# Fitting a nanobody to fern plastocyanin

An exposed histidine, a copper ligand of the electron carrier plastocyanin, marks the site studied here. Our target is the plastocyanin of Dryopteris crassirhizoma, and the site consists mostly of loops rich in acidic residues.

Target sequence: AKVEVGDEVGNFKFYPDSITVSAGEAVEFTLVGETGHNIVFDIPAGAPGTVASELKAASMDENDLLSEDEPSFKAKVSTPGTYTFYCTPHKSANMKGTLTVK

Starting nanobody: QVQLQESGGGLVQAGGSLRLSCAASGHTSSIYSVGWFRQAPGKEREFVGAILWSSGKTSYADSVKDRFTISRDNAKNTVYLEMNNLKPEDTAVYYCAAEVILGYRGRRLYYQLYWGQGTQVTVSS

Predicted complex (target, then binder):
């Protein structure tokens, strides 16, 4: 699956912002436009430790941004469920998406 | 290090206009973007709009586009938020924040956010 992160106009959005994949299927996030973005998964309250570890491994560091030198980031989540991801500096601007793993 | 100071808040009648300023000082050449945010009592902080430092490209929350304009004065290292046709719903503490690029960490950009103290805007009906 592929997701564009931002756009050429400067909107703080993921395209698409709702994705469904099979367990372990990669999602490739690719930066579009001038604005720096990242991808970080929310860890649901009460999530099992294995799920929490999976979501952390699927996330960028909150202080890192995609760059021209490395504009793409691949995430994999194997545990079925519905997960929210966001861009850290633009979370308050509602830059979020949903990943459903079957 | 970057320091931000908001000013220009106050009391204004509905339908009126107000201009907020966000003065940046310190190592301003490292600023990547400046954003405006607002927080009303009992509500989450809400994105208002942002400007990219070098290109001047702007973006806005849907709730304020067509009414609010962000601009930058390069000579004064100051970002402005011009608010027109103000409504009571615009009442909030308004903050500016700077996204500052500190360099690379591996092949990723490494950044930090710096926040101002906020300025109160109150719109009376």
């Amino acid at each position: 699956a592929k997701v564009e992160v931002g756009d050429e106009v400067g909107n703080f959005k993921f395209y698409p912002d709702s994705i469904t994949v099979s367990a372990g299927e990669a999602v490739e996030f690719t930066l579009v436009g001038e604005t720096g973005h990242n991808i970080v998964f929310d860890i649901p309250a009460g999530a099992p430790g294995t799920v929490a570890s999976e979501l952390k491994a699927a996330s960028m560091d909150e202080n890192d941004l995609l760059s021209e030198d490395e504009p793409s980031f691949k995430a994999k989540v194997s545990t079925p469920g519905t997960y929210t991801f966001y861009c850290t500096p633009h979370k308050s601007a509602n830059m979020k998406g949903t990943l459903t793993v079957k | 290090q970057v320091q931000l100071q908001e000013s220009g808040g106050g009391l204004v009648q509905a339908g009126g206009s107000l201009r907020l300023s966000c003065a940046a000082s310190g190592h301003t050449s490292s600023i990547y973007s400046v954003g405006w945010f607002r927080q009303a009592p009992g509500k989450e902080r809400e994105f208002v709009g942002a400007i990219l430092w070098s290109s001047g490209k702007t973006s806005y929350a849907d709730s304020v586009k067509d009414r609010f304009t962000i601009s930058r004065d390069n000579a004064k290292n100051t970002v402005y938020l011009e608010m027109n046709n103000l409504k009571p719903e615009d009442t909030a503490v308004y903050y500016c924040a700077a996204e500052v690029i500190l360099g690379y960490r591996g092949r990723r950009l490494y950044y930090q956010l710096y926040w101002g103290q906020g300025t109160q805007v109150t719109v009376s009906s």

All structures and binding effects here are computed, not measured. Residues are numbered sequentially along each chain, without an antibody scheme. Every mutation is in the binder, and each trial is compared with the best design so far, called the parent sequence.

## Trial 1

Would Tyr32Arg/Arg108Tyr make the binder hold more firmly? No, the predicted hold is weaker, and the pose is uncertain. In the parent sequence, CDR1's Tyr32 hydrogen-bonds to the backbone of target Glu34 and Gly36, while CDR3's Arg108 forms a salt bridge with target Glu70. Tyrosine cannot supply that charge, which may contribute.

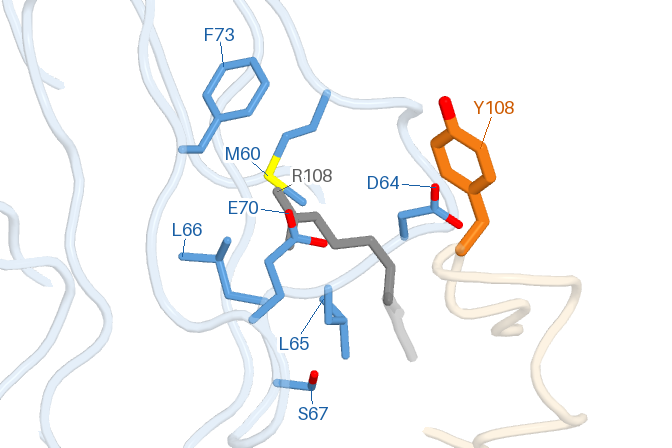
Arg108Tyr overlaid on the parent pose near target Met60, Asp64 and Glu70, with the old side chain gray, the new one orange and target residues blue. These views use one predicted model apiece and draw its polar contacts as dashes; the discussion ignores those that don't recur across predictions.

## Trial 2

Does Tyr32Glu/Tyr110Ser bring stronger binding? Yes, stronger binding is predicted, and this becomes the parent sequence. Glu32 only grazes target Glu34, Thr35 and Gly36, and CDR3's Ser110 gives up tyrosine's packing on target Asn63. Binder Tyr111 also loses its hydrogen bonds to that asparagine.

The gain may come from elsewhere: binder Ala50 now packs on target Phe12, binder Tyr104 packs on target Ser67, and binder Glu99 hydrogen-bonds to the exposed histidine, target His90.

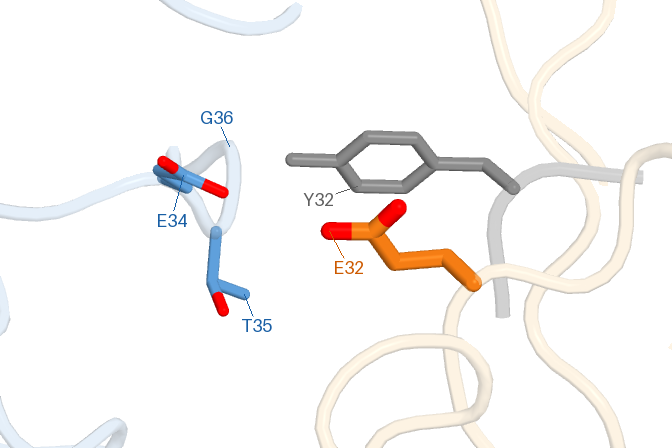
Tyr32Glu beside target Glu34, Thr35 and Gly36.

## Trial 3

Does Tyr104Ser/Arg107His reduce the binder's hold? Yes, the predicted hold drops sharply, with no reliable pose. In the parent's CDR3, Tyr104 lies against target Ser67 and Asp69, and Arg107 hydrogen-bonds to both while packing on target Glu70. Shorter, largely uncharged replacements probably cover this acidic loop poorly.

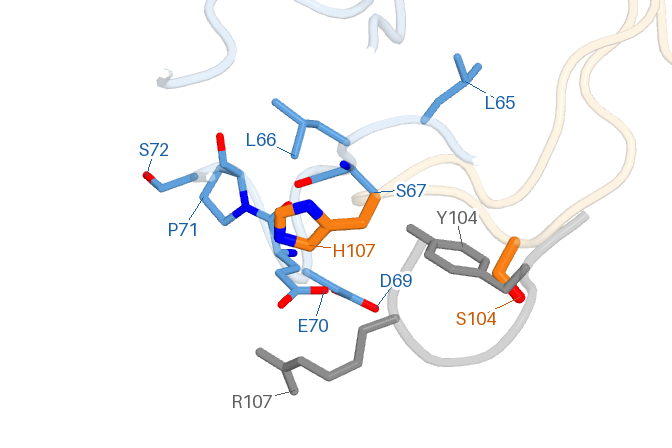
Arg107His and Tyr104Ser overlaid on the parent pose near target Ser67, Asp69 and Glu70.

## Trial 4

What is the verdict on Leu52Ile/Leu109Tyr? Detrimental, by prediction. CDR2's Ile52 packs on target Phe12, which leucine only brushed. CDR3's Tyr109 keeps leucine's backbone hydrogen bond to target Leu65 and its packing. Binder Tyr104 loses its packing on target Ser67, but the contacts do not clearly explain the decline.

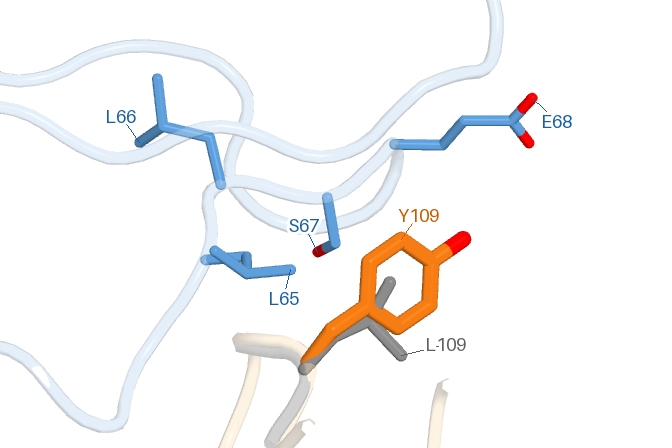
Leu109Tyr beside target Leu65 and Ser67.

## Trial 5

With Ile101Leu/Ser110Leu, would the binder grip more firmly? No, far less firmly in the model, and its placement is doubtful. The parent's CDR3 residues Ile101 and Ser110 scarcely reach target Leu65 and Asn63, respectively, so lost contacts offer little explanation.

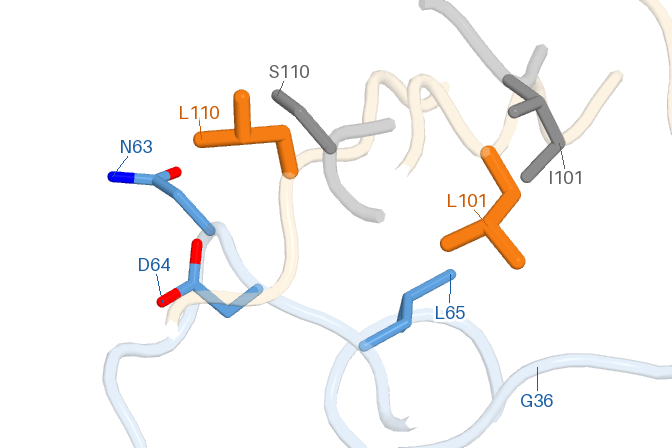
Ser110Leu and Ile101Leu overlaid on the parent pose near target Asn63 and Leu65.

## Trial 6

Does Lys57Arg/Tyr104Lys strengthen binding? No, predicted binding weakens greatly, and no dependable pose emerges. CDR2's Lys57 normally packs on target Val9, and binder Tyr104 on target Ser67 and Asp69. Adding positive charge near acidic loops is apparently not enough.

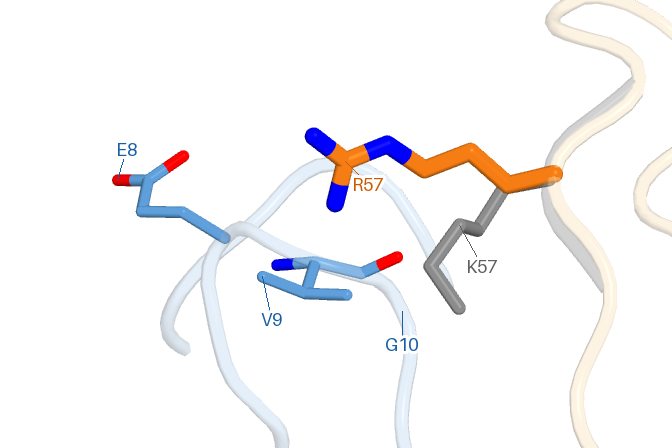
Lys57Arg overlaid on the parent pose near target Glu8, Val9 and Gly10.

## Trial 7

Does Lys57Arg/Arg108Tyr loosen the hold? Yes, the computed hold is much reduced, and the pose is unresolved. Binder Arg108's salt bridge to target Glu70 is again removed, and its packing on target Met60 and Asp64 is at risk. Both mutations have appeared in other losing pairs, so neither can be singled out.

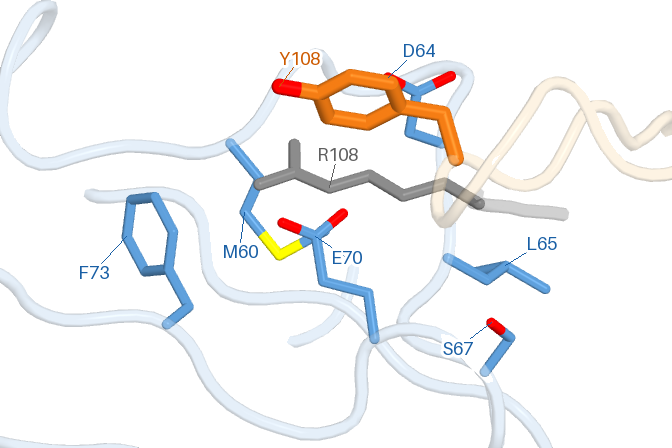
Arg108Tyr overlaid on the parent pose near target Met60, Asp64 and Glu70.

## Trial 8

And the verdict on Ala50Phe/Ser110Asp? Strongly detrimental in the prediction, with no trustworthy pose. CDR2's Ala50 already packs against target Phe12, so a ring may not fit. Binder Asp110 would also bring negative charge toward the acidic loop around target Asn63.

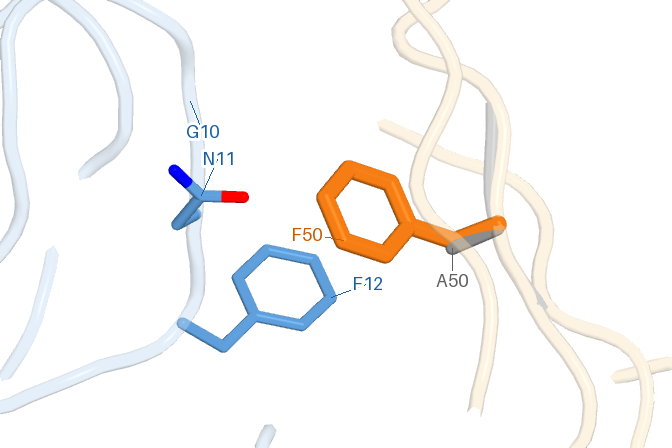
Ala50Phe overlaid on the parent pose near target Gly10, Asn11 and Phe12.

## Trial 9

Would Glu32His/Ser110Ala give a firmer hold? No, the modelled hold is less firm. Binder His32 gains a hydrogen bond to the backbone of target Glu34, and binder Ala110, like serine, hardly meets the target. Binder Ser55 and Arg108 gain hydrogen bonds too, so the contacts leave this result unexplained.

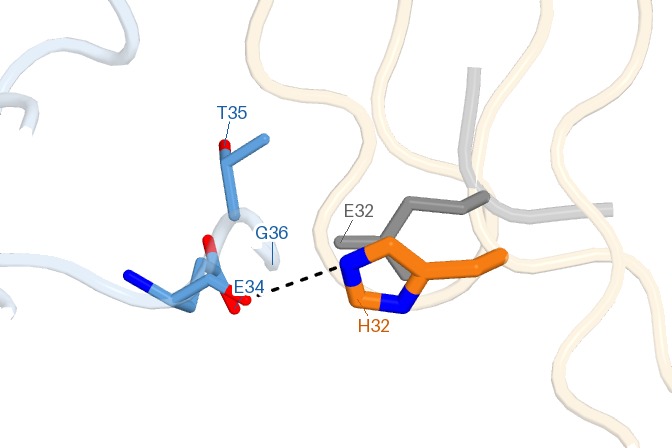
Glu32His beside target Glu34, Thr35 and Gly36.

## Trial 10

Does Leu52Lys/Arg108Leu produce stronger binding? No, far weaker binding is expected, and the pose is uncertain. Binder Leu108 cannot pair with target Glu70 as arginine does. Binder Lys52 would put a charge where leucine skims target Val9 and Phe12, plausibly a poor match for these hydrophobic residues.

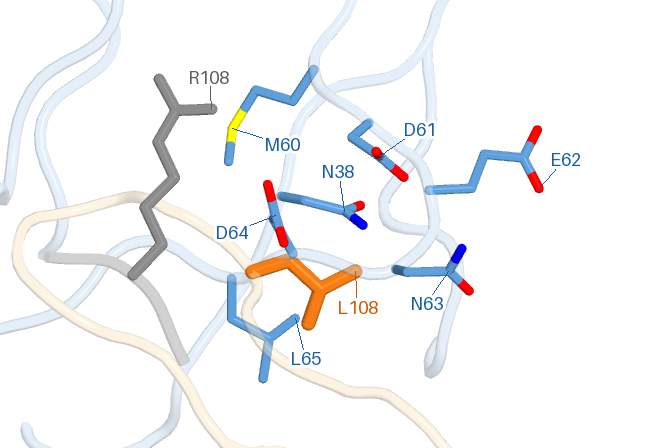
Arg108Leu overlaid on the parent pose near target Met60, Asp64 and Leu65.

## Trial 11

Does Glu32Gly/Tyr111Leu weaken the grip? Yes, severely in the model, which cannot place the binder reliably. Binder Glu32 has little contact to lose. CDR3's Tyr111, however, hydrogen-bonds to the backbone of target Glu62 and packs on target Asn63, Leu65 and Pro89. Leucine lacks both ring and hydroxyl, which may account for the loss.

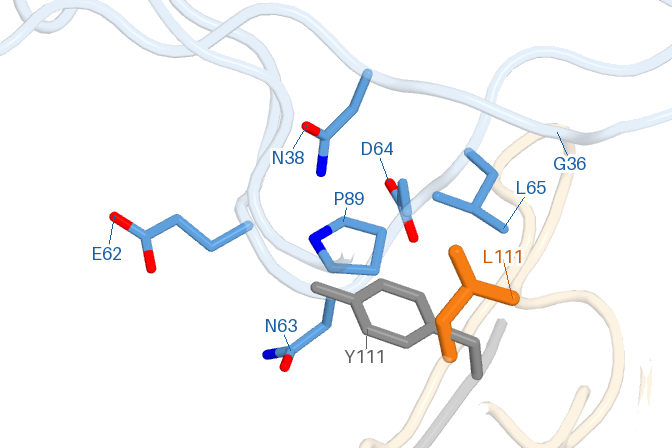
Tyr111Leu overlaid on the parent pose near target Glu62, Asn63, Leu65 and Pro89.

## Trial 12

What is the verdict on Glu32Lys/Arg105Gln? Very detrimental by prediction, with the pose in doubt. Binder Lys32 reverses the charge at a lightly touching position. CDR3's Arg105 forms salt bridges with target Asp61 and Asp64, and neutral glutamine cannot replace them, a likely cost.

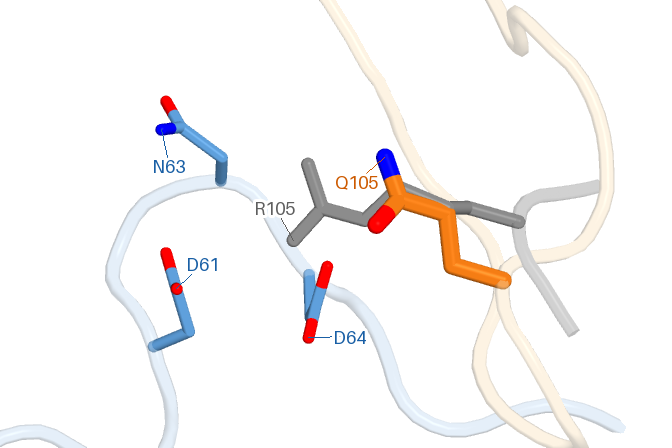
Arg105Gln beside target Asp61, Asn63 and Asp64.

## Trial 13

With Arg108Glu/Tyr111Leu, would the binder hold on more firmly? No, it is predicted to hold far less firmly, without a convincing pose. Binder Glu108 would probably repel target Asp64 and Glu70, which arginine complements. The binder also loses the Tyr111 ring that rests on target Leu65 and Pro89.

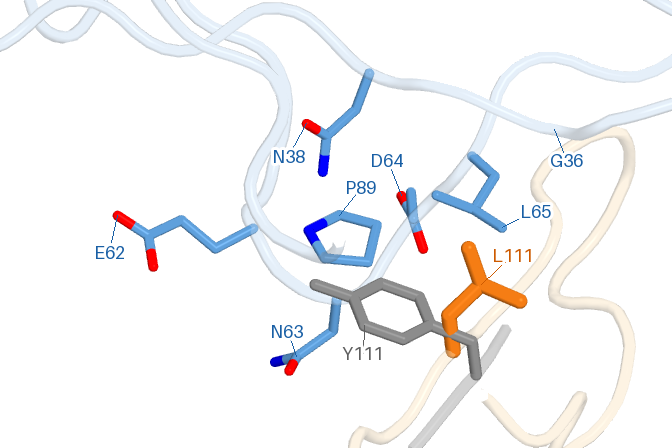
Tyr111Leu overlaid on the parent pose near target Glu62, Leu65 and Pro89.

## Trial 14

Does Glu99Val/Val100Ala bring stronger binding? Yes, much stronger binding is predicted, making this the new parent sequence. In CDR3, Val99 gives up glutamate's hydrogen bond and only grazes target Pro89 and His90. Position 100 has no lasting target contact before or after.

Elsewhere, binder Glu32 gains a hydrogen bond to the backbone of target Gly36, and binder Leu52 and Ser55 engage target Glu34, though binder Leu113 leaves target Pro89. Smaller, uncharged side chains may let the binder seat better, but their separate effects are unknown.

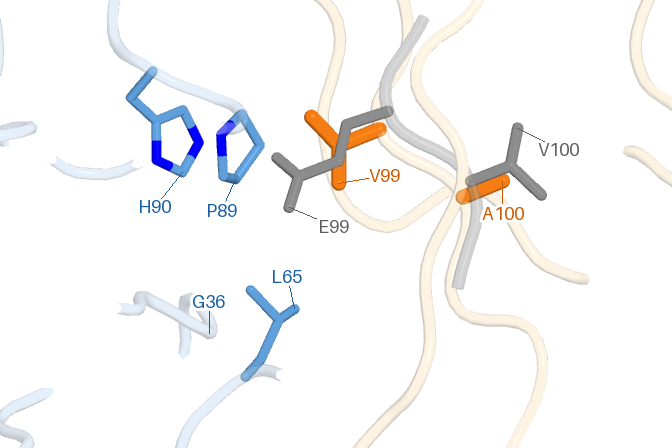
Glu99Val and Val100Ala near target Pro89 and His90.

## Trial 15

Does Ser55Val/Arg108Lys reduce the hold? Yes, the computed hold falls steeply. Lacking serine's hydroxyl, CDR2's Val55 loses the hydrogen bond to target Glu34, and neighboring binder contacts go too. Binder Lys108 keeps the salt bridge to target Glu70 but loses arginine's hydrogen bond to that residue's backbone and its packing on target Leu65 and Leu66. Keeping the charge does not preserve the whole fit.

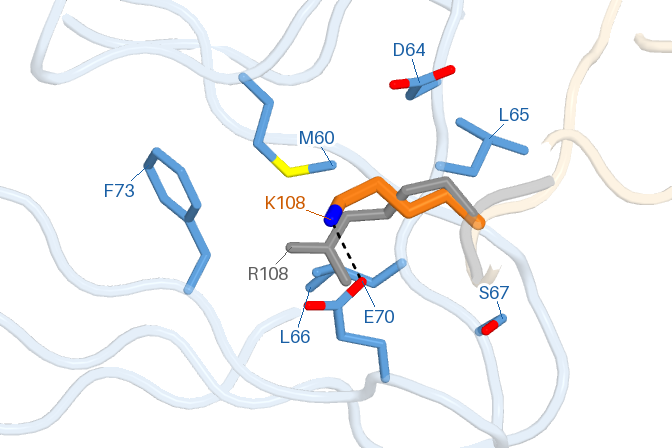
Arg108Lys beside target Met60, Asp64, Leu65, Leu66 and Glu70.

## Trial 16

And the verdict on Ser54Tyr/Tyr104Met? Roughly neutral in the prediction, so the parent sequence stays. CDR2's Ser54 only brushes target Glu34, and tyrosine there makes no lasting contact. Binder Met104 still packs on target Asp69, though not on Ser67, suggesting that a ring is not essential here.

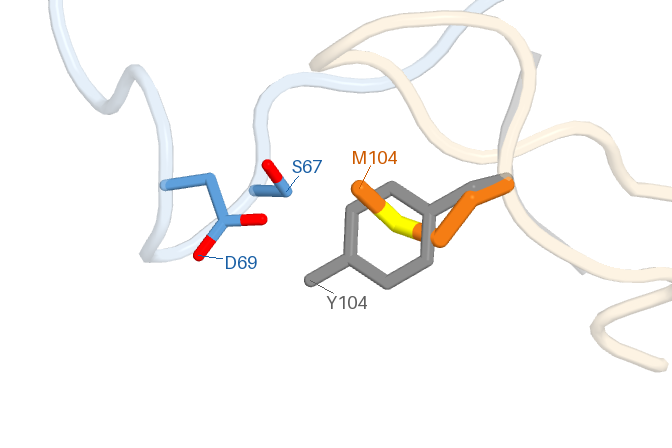
Tyr104Met beside target Ser67 and Asp69.

## What this target wants

The best design comes from trial 14 and carries Tyr32Glu/Glu99Val/Val100Ala/Tyr110Ser. Its modelled interface is confident, and its predicted binding is far better than the starting nanobody's.

Final sequence: QVQLQESGGGLVQAGGSLRLSCAASGHTSSIESVGWFRQAPGKEREFVGAILWSSGKTSYADSVKDRFTISRDNAKNTVYLEMNNLKPEDTAVYYCAAVAILGYRGRRLSYQLYWGQGTQVTVSS

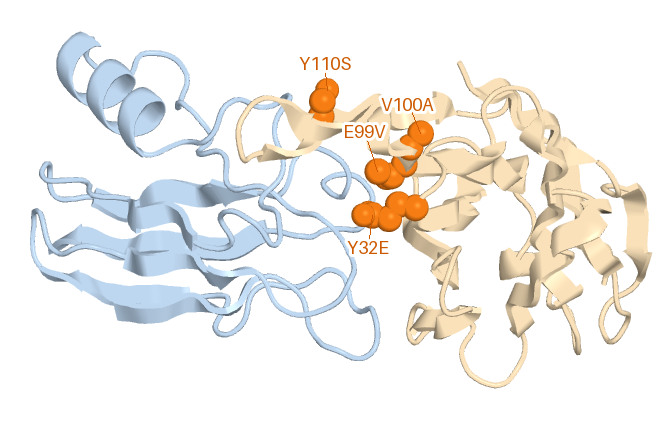
The final complex, with the target pale blue, the binder pale orange and side chains that differ from the start as orange spheres.

Because mutations came in pairs, advice on single positions is inference. The predictions favor arginines at binder positions 105, 107 and 108, facing target Asp61, Asp64, Asp69 and Glu70. They also favor binder Tyr111 against target Leu65 and Pro89, with binder Leu109 bonded backbone to backbone with target Leu65.

Around target Phe12, the favored binder surface is hydrophobic: Phe47, a small Ala50 and Leu52. Target Glu34 suits the hydroxyl of binder Ser55 and the charge of binder Lys57. At the binder's lightly touching or noncontacting positions, the predictions prefer Glu32, Val99, Ala100 and Ser110.

Avoid replacing the three arginines or Tyr111, crowding target Phe12, or assuming that an extra hydrogen bond or positive charge will improve predicted binding.